# Editing a minibinder against a RidA family protein

The target is a RidA family protein from Actinomycetes, and the binder is a helical miniprotein of 74 residues. All structures and binding changes described here come from computer prediction, with nothing measured at the bench.

Target sequence: MTIERQNPPALHPTPGYHHVTTVDARRTVHLAGQCPLTPDGAVVPGDVLAQADQVVANTEAALSHAGAAPEDVVRTVIYVATSDRPTLSAVWQRFTESSIAAAFTTASTLVGVTCLGYPGQLVELDVTAALA

Starting design: NELAKEIVKRLMPYIKNEEDRRAARRALRELLEENADDEEASELLGEIIMLLYKAYAASKGGLEAFKAAGLLNQ

Here is the predicted structure of the unmutated complex.
Amino acid sequence: MTIERQNPPALHPTPGYHHVTTVDARRTVHLAGQCPLTPDGAVVPGDVLAQADQVVANTEAALSHAGAAPEDVVRTVIYVATSDRPTLSAVWQRFTESSIAAAFTTASTLVGVTCLGYPGQLVELDVTAALA
Amino acid sequence: NELAKEIVKRLMPYIKNEEDRRAARRALRELLEENADDEEASELLGEIIMLLYKAYAASKGGLEAFKAAGLLNQ
């Protein structure tokens, strides 16, 4: 199985992600949106970046459960409860500098939203992976 | 999990190139599928797969070296 990451010459250059990710997968792993909650269900204290670190840990645990690694990710959507573009950039940087950085070389979306589902939640990560 | 860490520590010297890595990952996923109804075994195998990825990424100098080695376009 090969995961192909391509930026067609007709599309704008990208900072690390790719416009098109193509794969022939035998198994598709769909994670629920990963929220910055500890296993006991509390949103971690701190700012959006502290919450992003918990989302990273939770994403690793979910991928591990499925027998996947960040290199197997084919799609991400990052939701941030903010209207502030510098905050979006900071979250992108935190994820691309994390232990799951390889996930963000694929087809990826970064978006600000009005709110997220848990009280106090500032960030959420949606991940799809592909396995042979 | 201490067993998963020890297993990965002992496997890494035998993973010398991308072909070895792909073979190890395939074998571990086959075992995970064969043991999916055993919660402890499947969790151990999933953890081994993740730790193997991290150990290999670290041995290549983190994400920048991982990208330079072409491992993300496999």
């Amino acid at each position: 199985m090969t995961i192909e990451r391509q930026n067609p010459p007709a599309l704008h250059p990208t900072p690390g992600y790719h416009h098109v990710t193509t794969v022939d997968a035998r198994r598709t792993v769909h994670l629920a949106g990963q929220c910055p909650l500890t296993p006991d269900g509390a949103v971690v204290p701190g700012d959006v970046l502290a919450q992003a670190d918990q989302v990273v840990a939770n994403t690793e645990a979910a991928l591990s459960h499925a027998g996947a690694a960040p290199e197997d990710v084919v799609r991400t959507v990052i939701y941030v409860a903010t209207s502030d573009r510098p905050t979006l950039s900071a979250v992108w940087q935190r994820f691309t500098e994390s232990s799951i950085a390889a996930a963000f070389t694929t087809a990826s979306t970064l978006v600000g939203v009005t709110c997220l589902g848990y009280p106090g939640q500032l960030v959420e990560l949606d991940v799809t992976a592909a396995l042979a | 999990n201490e067993l998963a860490k020890e297993i990965v520590k002992r496997l890494m010297p035998y993973i010398k190139n991308e072909e070895d890595r792909r073979a190890a990952r395939r074998a571990l996923r086959e075992l995970l599928e064969e043991n999916a109804d055993d919660e402890e075994a499947s969790e151990l195998l999933g953890e081994i797969i993740m730790l193997l990825y991290k150990a290999y990424a670290a041995s290549k100098g983190g994400l920048e070296a991982f990208k330079a080695a072409g491992l993300l376009n496999q």

In the starting model, the binder's second helix supplies charge. Its Arg21, Arg25 and Arg29 face an acidic patch formed by target Glu71 and Asp72, while its Glu33 pairs with target Arg27.

The third helix lays Ile49, Met50 and Tyr53 across the target's surface from Glu60 to Glu71. Further along, binder Leu63 in the fourth helix meets target Ala101 and Ala102, and the tail reaches target Ile3 and Arg5.

Each step makes one or more substitutions in the current lead, the best design so far, and is judged against it.

## Step 1: p.Arg29Ala and p.Gly46Ala

Which prediction fits this pair: stronger binder, weaker binder or no change?

Result: A much weaker binder is predicted.

Binder Arg29 pairs with target Asp72, hydrogen-bonds to the backbone of target Gly67 and rests against target Leu131. Alanine lacks that reach and charge. At binder Gly46, whose backbone bonds to target Ser64, an added methyl group may crowd a close approach. Either substitution could be responsible.

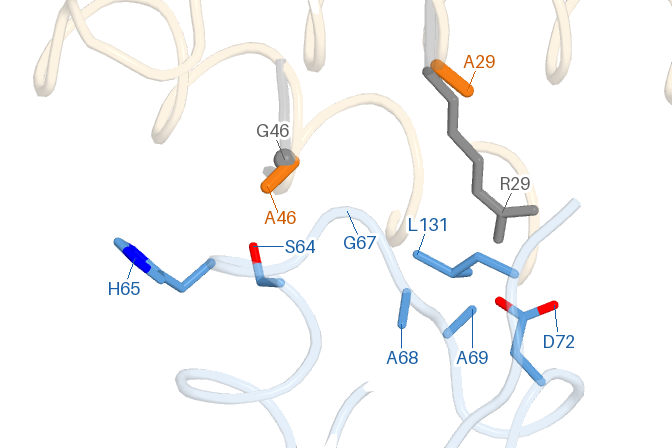
The p.Arg29Ala and p.Gly46Ala variant is overlaid on the earlier pose near target Ser64, Gly67 and Asp72, with old side chains gray, new ones orange and target residues blue. Only one of the repeated predictions is pictured each time, with dashes for its possible hydrogen bonds; the text counts only contacts that most of the models share.

## Step 2: p.Arg25Tyr

Would you expect this substitution to destabilise the complex?

Result: Yes, the complex is predicted to be less stable.

Binder Arg25 forms salt bridges with target Glu71 and Asp72. The variant cannot be placed reliably, so its contacts are unknown, but a neutral ring is probably a poor partner for these neighbouring carboxylates.

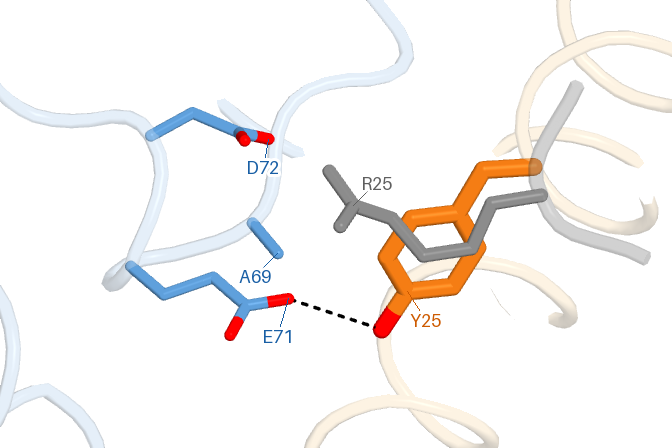
The p.Arg25Tyr site is shown beside target Glu71 and Asp72.

## Step 3: p.Met50Leu and p.Gln74Glu

Is this pair tolerated without loss of affinity?

Result: No, predicted affinity falls sharply.

Binder Met50 nestles among target Glu60, Leu63, Ser64, Ala69 and Pro70, where branched leucine may fit less well than flexible methionine. Binder Gln74 holds target Ile3 backbone to backbone, which glutamate could also do, though its added charge may matter.

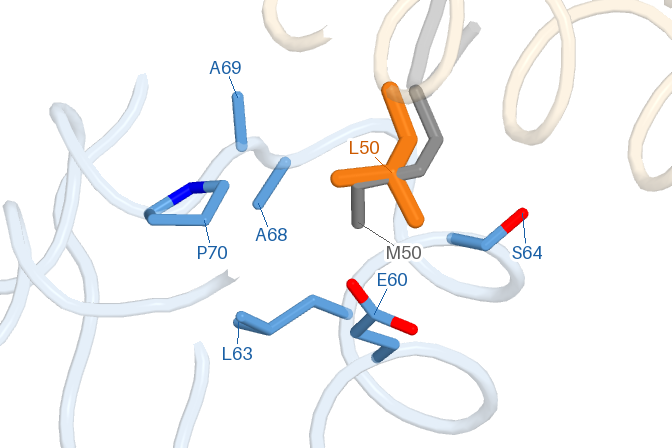
The p.Met50Leu site appears among target Glu60, Leu63, Ser64 and Pro70.

## Step 4: p.Leu32Ile, p.Tyr53Phe, p.Leu63Ile and p.Leu71Asp

Hypothetically, would these substitutions leave the binder worse at holding its target, or better?

Result: Worse, according to the prediction.

Binder Tyr53, lying over target Ala69, Pro70 and Glu71, loses its hydroxyl, and binder Leu63 changes shape beside target Ala101 and Ala102. Binder Leu32 and Leu71 only graze the target beforehand. Without a dependable model of the new complex, the cause stays open.

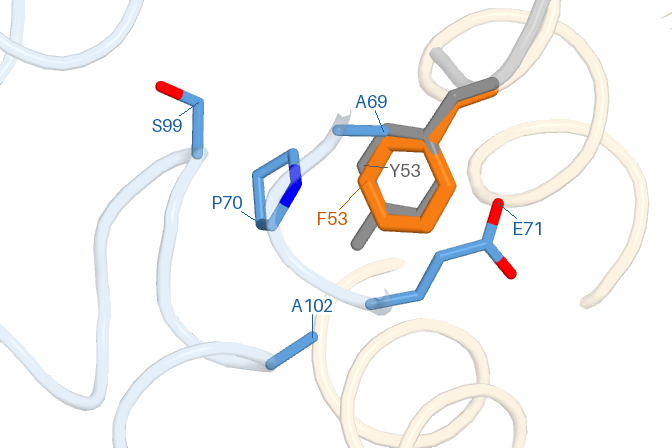
The p.Tyr53Phe site is drawn with target Ala69, Pro70 and Glu71.

## Step 5: p.Arg21Tyr, p.Ile49Tyr, p.Tyr53Met and p.Lys67Tyr

Does binding go down after these substitutions?

Result: Yes, computed binding goes down a long way.

The binder gives up Arg21's salt bridge to target Glu71, along with the ring of its own Tyr53. Tyrosine may also be too bulky where binder Ile49 meets target Gly67. Binder Lys67 has little contact to lose, merely brushing target Thr105. These effects cannot be separated.

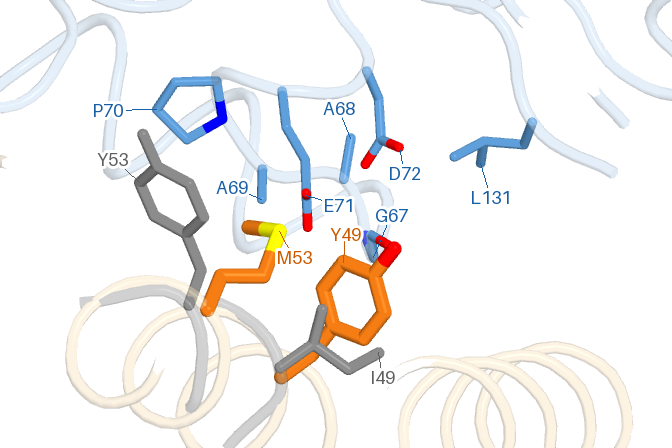
The p.Tyr53Met and p.Ile49Tyr side chains are overlaid on the earlier pose near target Gly67, Ala69 and Pro70.

## Step 6: p.Arg29Lys

Stronger binder, weaker binder or no change: where does this substitution belong?

Result: The binder is predicted to be far weaker.

Lysine keeps the positive charge, so charge alone seems insufficient here. Arginine's broad, forked tip engages target Asp72 and the Gly67 backbone together, an arrangement that lysine's compact amino group may fail to reproduce.

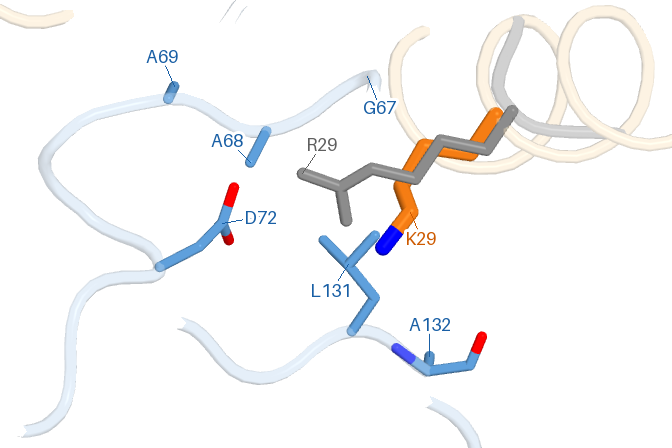
The p.Arg29Lys variant is superimposed on the earlier pose by target Gly67, Asp72 and Leu131.

## Step 7: p.Leu32Gln and p.Met50Arg

Is this pair likely to destabilise the complex?

Result: Yes, severe destabilisation is predicted.

Replacing binder Met50 with arginine brings charge to a partly nonpolar patch that includes target Leu63, Ala69 and Pro70. Burying it could cost more than nearby target Glu60 repays. Binder Leu32 only skims target Gly67, but its replacement may contribute too.

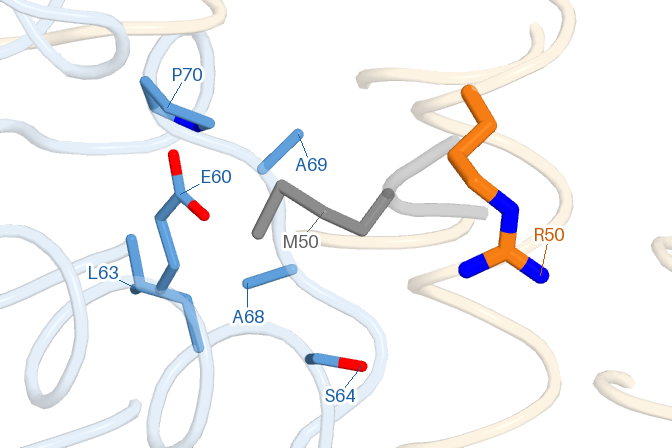
The p.Met50Arg side chain is overlaid on the earlier pose among target Glu60, Leu63 and Pro70.

## Step 8: p.Arg21Gln, p.Arg29Leu, p.Tyr53Glu and p.Leu63Glu

Can the binder absorb these substitutions without losing affinity?

Result: No, a large loss is predicted, and the starting design remains the current lead.

Binder Arg21 and Arg29 give way to residues that cannot form salt bridges with target Glu71 and Asp72, while two packing residues become acidic. The shift toward negative charge plausibly repels this acidic face of the target.

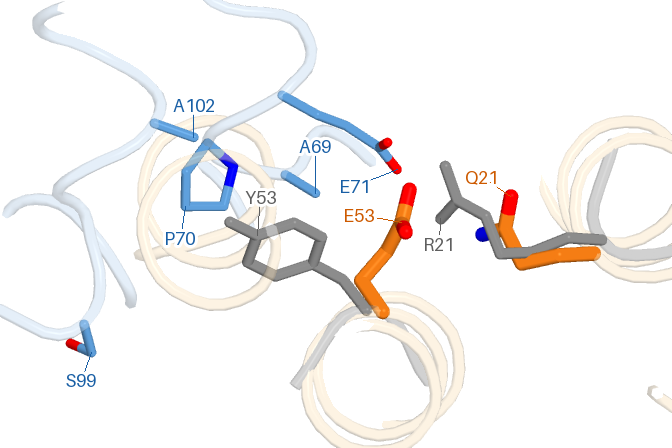
The p.Tyr53Glu and p.Arg21Gln side chains are superimposed on the earlier pose near target Pro70 and Glu71.

## Step 9: p.Leu32His and p.Phe66Tyr

Hypothetically, would this pair make the binder worse at engaging the target, or better?

Result: Better in predicted binding, and both substitutions enter the current lead.

Two marginal hydrophobic contacts become specific polar ones. Binder His32 hydrogen-bonds to the backbone of target His65 and settles against target Ala66 and Gly67. In the fourth helix, binder Tyr66 hydrogen-bonds to target Glu71. Either could explain the gain. Elsewhere, binder Asn73 gains a bond to target Arg5, and binder Arg25 lets go of target Asp72.

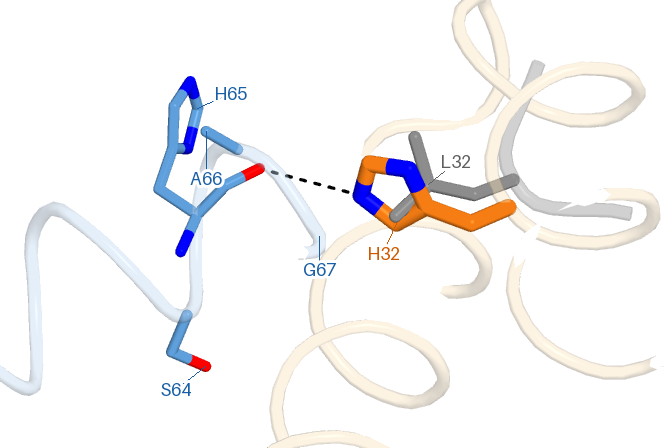
The p.Leu32His site is shown with target His65, Ala66 and Gly67.

## Step 10: p.Glu33Gln and p.Glu47Tyr

Does binding drop with this pair?

Result: Yes, predicted binding drops.

In the current lead, binder Glu33 forms salt bridges with target Arg26 and Arg27. Glutamine still touches the latter but loses the charge pairing, a plausible cause. Binder Tyr47 keeps the backbone bond to target Ser64, while binder Asn73 loses its bond to target Arg5.

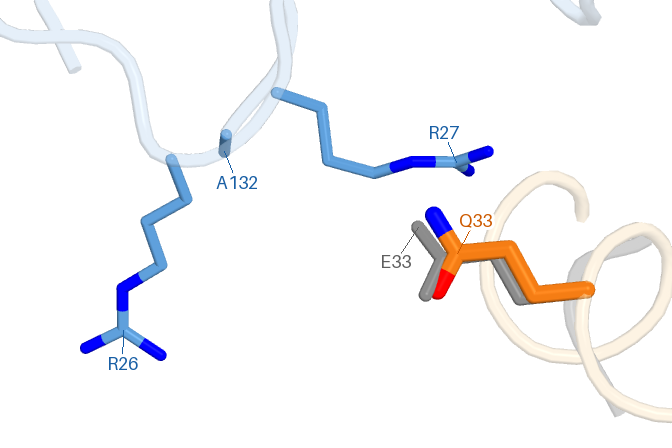
The p.Glu33Gln site appears beside target Arg26 and Arg27.

## Step 11: p.Glu33Tyr and p.Ile49Ser

How would you sort this variant: stronger, weaker or unchanged?

Result: Much weaker, by prediction.

Tyrosine cannot replace binder Glu33's salt bridges to target Arg26 and Arg27, and small, polar serine offers less surface than binder Ile49 for covering target Gly67. Both losses may count, though no reliable bound arrangement emerges to confirm it.

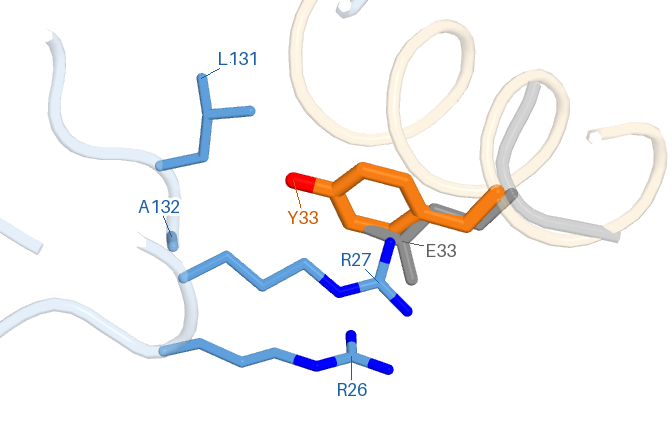
The p.Glu33Tyr site is drawn with target Arg26, Arg27 and Leu131.

## Step 12: p.Arg21Tyr, p.Leu63Pro, p.Lys67Val and p.Leu71Tyr

Would you expect this set to destabilise the complex?

Result: No, the complex is predicted to be more stable, and all four substitutions carry forward.

The fourth helix shifts its contacts. Binder Pro63 meets target Ser98 and Ser99, while binder Val67 takes over target Ala101 and Ala102 and keeps lysine's contact with target Thr105. Compact nonpolar side chains may suit this patch of small residues.

Binder Tyr21 trades a salt bridge for packing and a hydrogen bond with target Glu71. Binder Tyr71 finds no steady partner, binder Asn73 releases target Arg5, and binder Glu64 comes against the like-charged target Glu97. Credit belongs to the whole set.

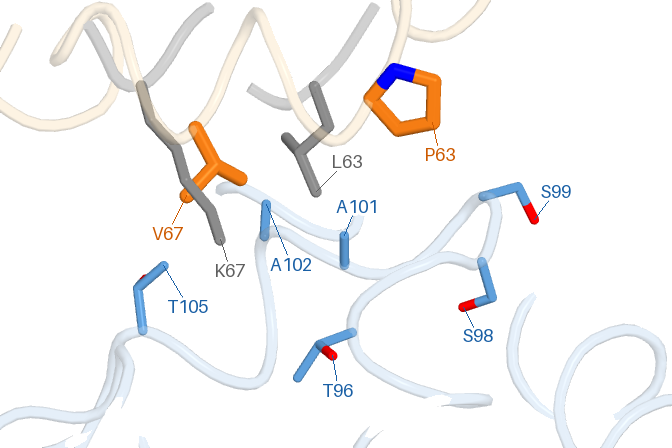
The p.Leu63Pro and p.Lys67Val sites appear with target Ser98, Ser99, Ala101, Ala102 and Thr105.

## Step 13: p.Arg29Gln and p.Ala36Glu

Are these substitutions tolerated without loss of affinity?

Result: Yes, and predicted affinity even improves, so both join the current lead.

Binder Gln29 touches target Leu131 but lacks arginine's bonds to target Gly67 and Asp72. In the binder's loop, Glu36 reaches target Arg27 for a salt bridge where alanine had no lasting contact.

Binder Arg22 now pairs with target Glu71, binder Arg25 regains target Asp72, and binder Tyr71 meets target Thr105. These gains may explain why Arg29 can go here, despite the earlier losses.

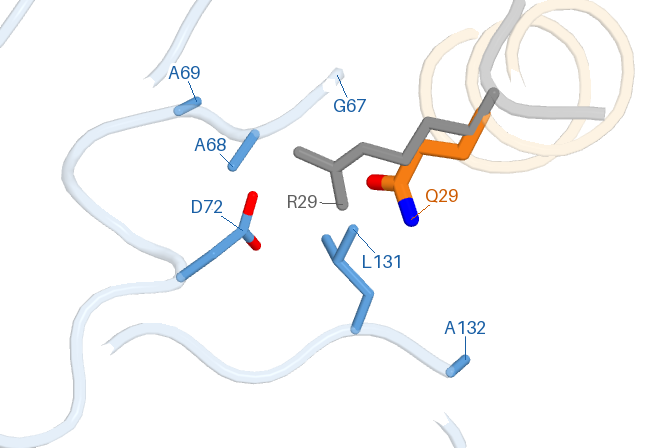
The p.Arg29Gln site is shown near target Gly67, Asp72 and Leu131.

## Step 14: p.Arg25Lys, p.Glu33Leu, p.Glu36Ser and p.Glu64Asp

With this combination, would the binder be worse at gripping the target, or better?

Result: Neither. Predicted binding is about the same, and the current lead stays.

Binder Lys25 keeps the salt bridges to target Glu71 and Asp72, and binder Gln29 gains hydrogen bonds to target Gly67 and Asp72. However, binder Leu33 and Ser36 forfeit the charge pairing with target Arg26 and Arg27, and the shorter binder Asp64 hardly reaches target Glu97. Gains and losses may cancel.

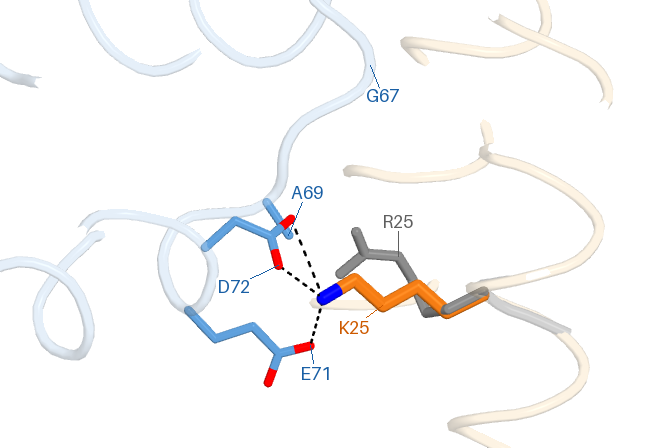
The p.Arg25Lys site is drawn beside target Glu71 and Asp72.

## Step 15: p.Arg25Lys

Does binding go down with this substitution alone?

Result: No, predicted binding goes up instead, and the variant becomes the current lead.

Binder Lys25 retains arginine's salt bridges and also lies against target Glu71. Binder Gln29 again bonds to target Asp72 and the Gly67 backbone, perhaps because the slimmer lysine leaves it room. This suggests that the other substitutions in step 14 together offset a benefit.

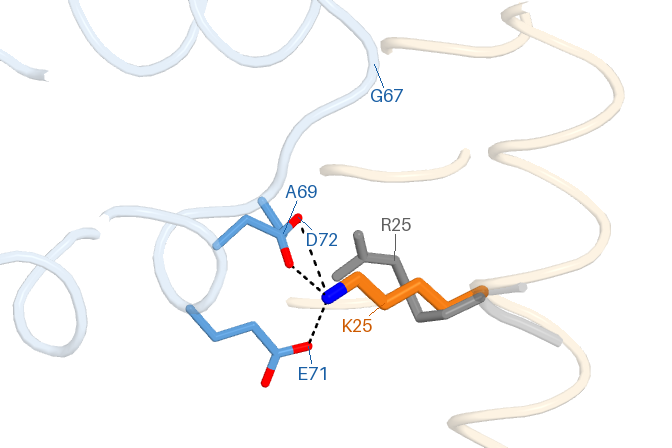
The p.Arg25Lys site appears with target Gly67, Ala69, Glu71 and Asp72.

## Step 16: p.Tyr53Gln and p.Glu64Arg

Does this pair give a stronger binder, a weaker one or no change?

Result: A far weaker binder is predicted.

Arginine at binder position 64 could in principle relieve repulsion from target Glu97. But glutamine removes the binder ring covering target Ala69, Pro70 and Glu71. That lost packing is a reasonable suspect, although the arginine cannot be cleared.

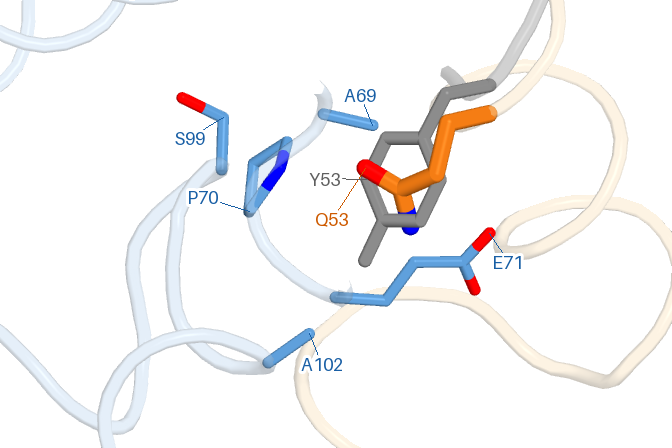
The p.Tyr53Gln site is shown against target Ala69, Pro70 and Glu71.

## Step 17: p.Tyr21Phe, p.Arg22Ala, p.Tyr53Met and p.Glu64Asp

Should these substitutions destabilise the complex?

Result: Yes, the modelled complex is greatly destabilised.

Target Glu71 stands to lose a hydrogen bond from binder Tyr21, a salt bridge from binder Arg22 and packing from binder Tyr53. Removing these together probably undermines the site, while the effect of shortening binder Glu64 is unclear.

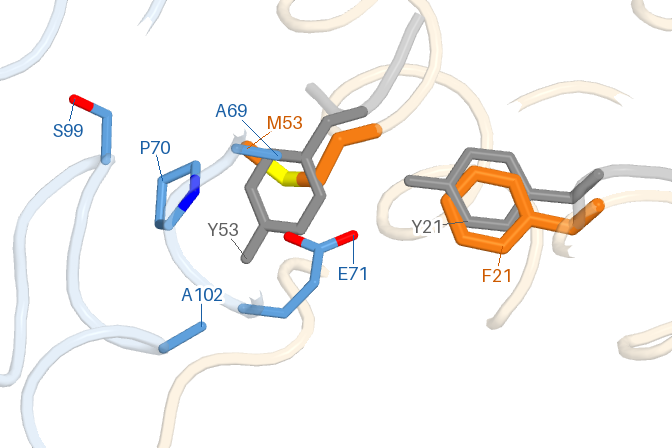
The p.Tyr53Met and p.Tyr21Phe sites are drawn near target Ala69, Pro70 and Glu71.

## The final design

The best design is the one from step 15, with far better predicted binding than the start. It carries p.Arg21Tyr, p.Arg25Lys, p.Arg29Gln, p.Leu32His, p.Ala36Glu, p.Leu63Pro, p.Phe66Tyr, p.Lys67Val and p.Leu71Tyr.

Final sequence: NELAKEIVKRLMPYIKNEEDYRAAKRALQELHEENEDDEEASELLGEIIMLLYKAYAASKGGPEAYVAAGYLNQ

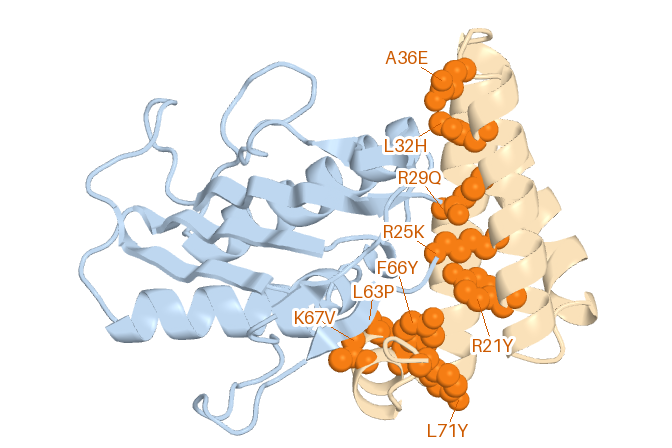
The final complex shows the target in pale blue and the binder in pale orange, with side chains that differ from the start as orange spheres.

## What this target wants from a binder

The predictions favour surrounding target Glu71 and Asp72 with positive charges and hydrogen-bond donors: binder Tyr21, Arg22, Lys25 and Tyr66. Only the Lys25 benefit is shown in isolation. Opposite target Arg26 and Arg27, they favour glutamates at binder positions 33 and 36.

The target backbone from His65 to Gly67 appears to suit donors such as binder His32 and Gln29. Geometry and context seem to matter at binder position 29, where lysine fares badly in the starting design but glutamine is accommodated later, alongside Glu36.

For packing, the favoured designs keep binder Gly46, Ile49, Met50 and Tyr53, with compact Pro63 and Val67 in the fourth helix. Every variant altering one of those third-helix residues fares worse, though always with other substitutions present. The predictions argue against disturbing that surface, bringing negative charge toward the acidic patch, or removing the acidic partners of the target's arginines.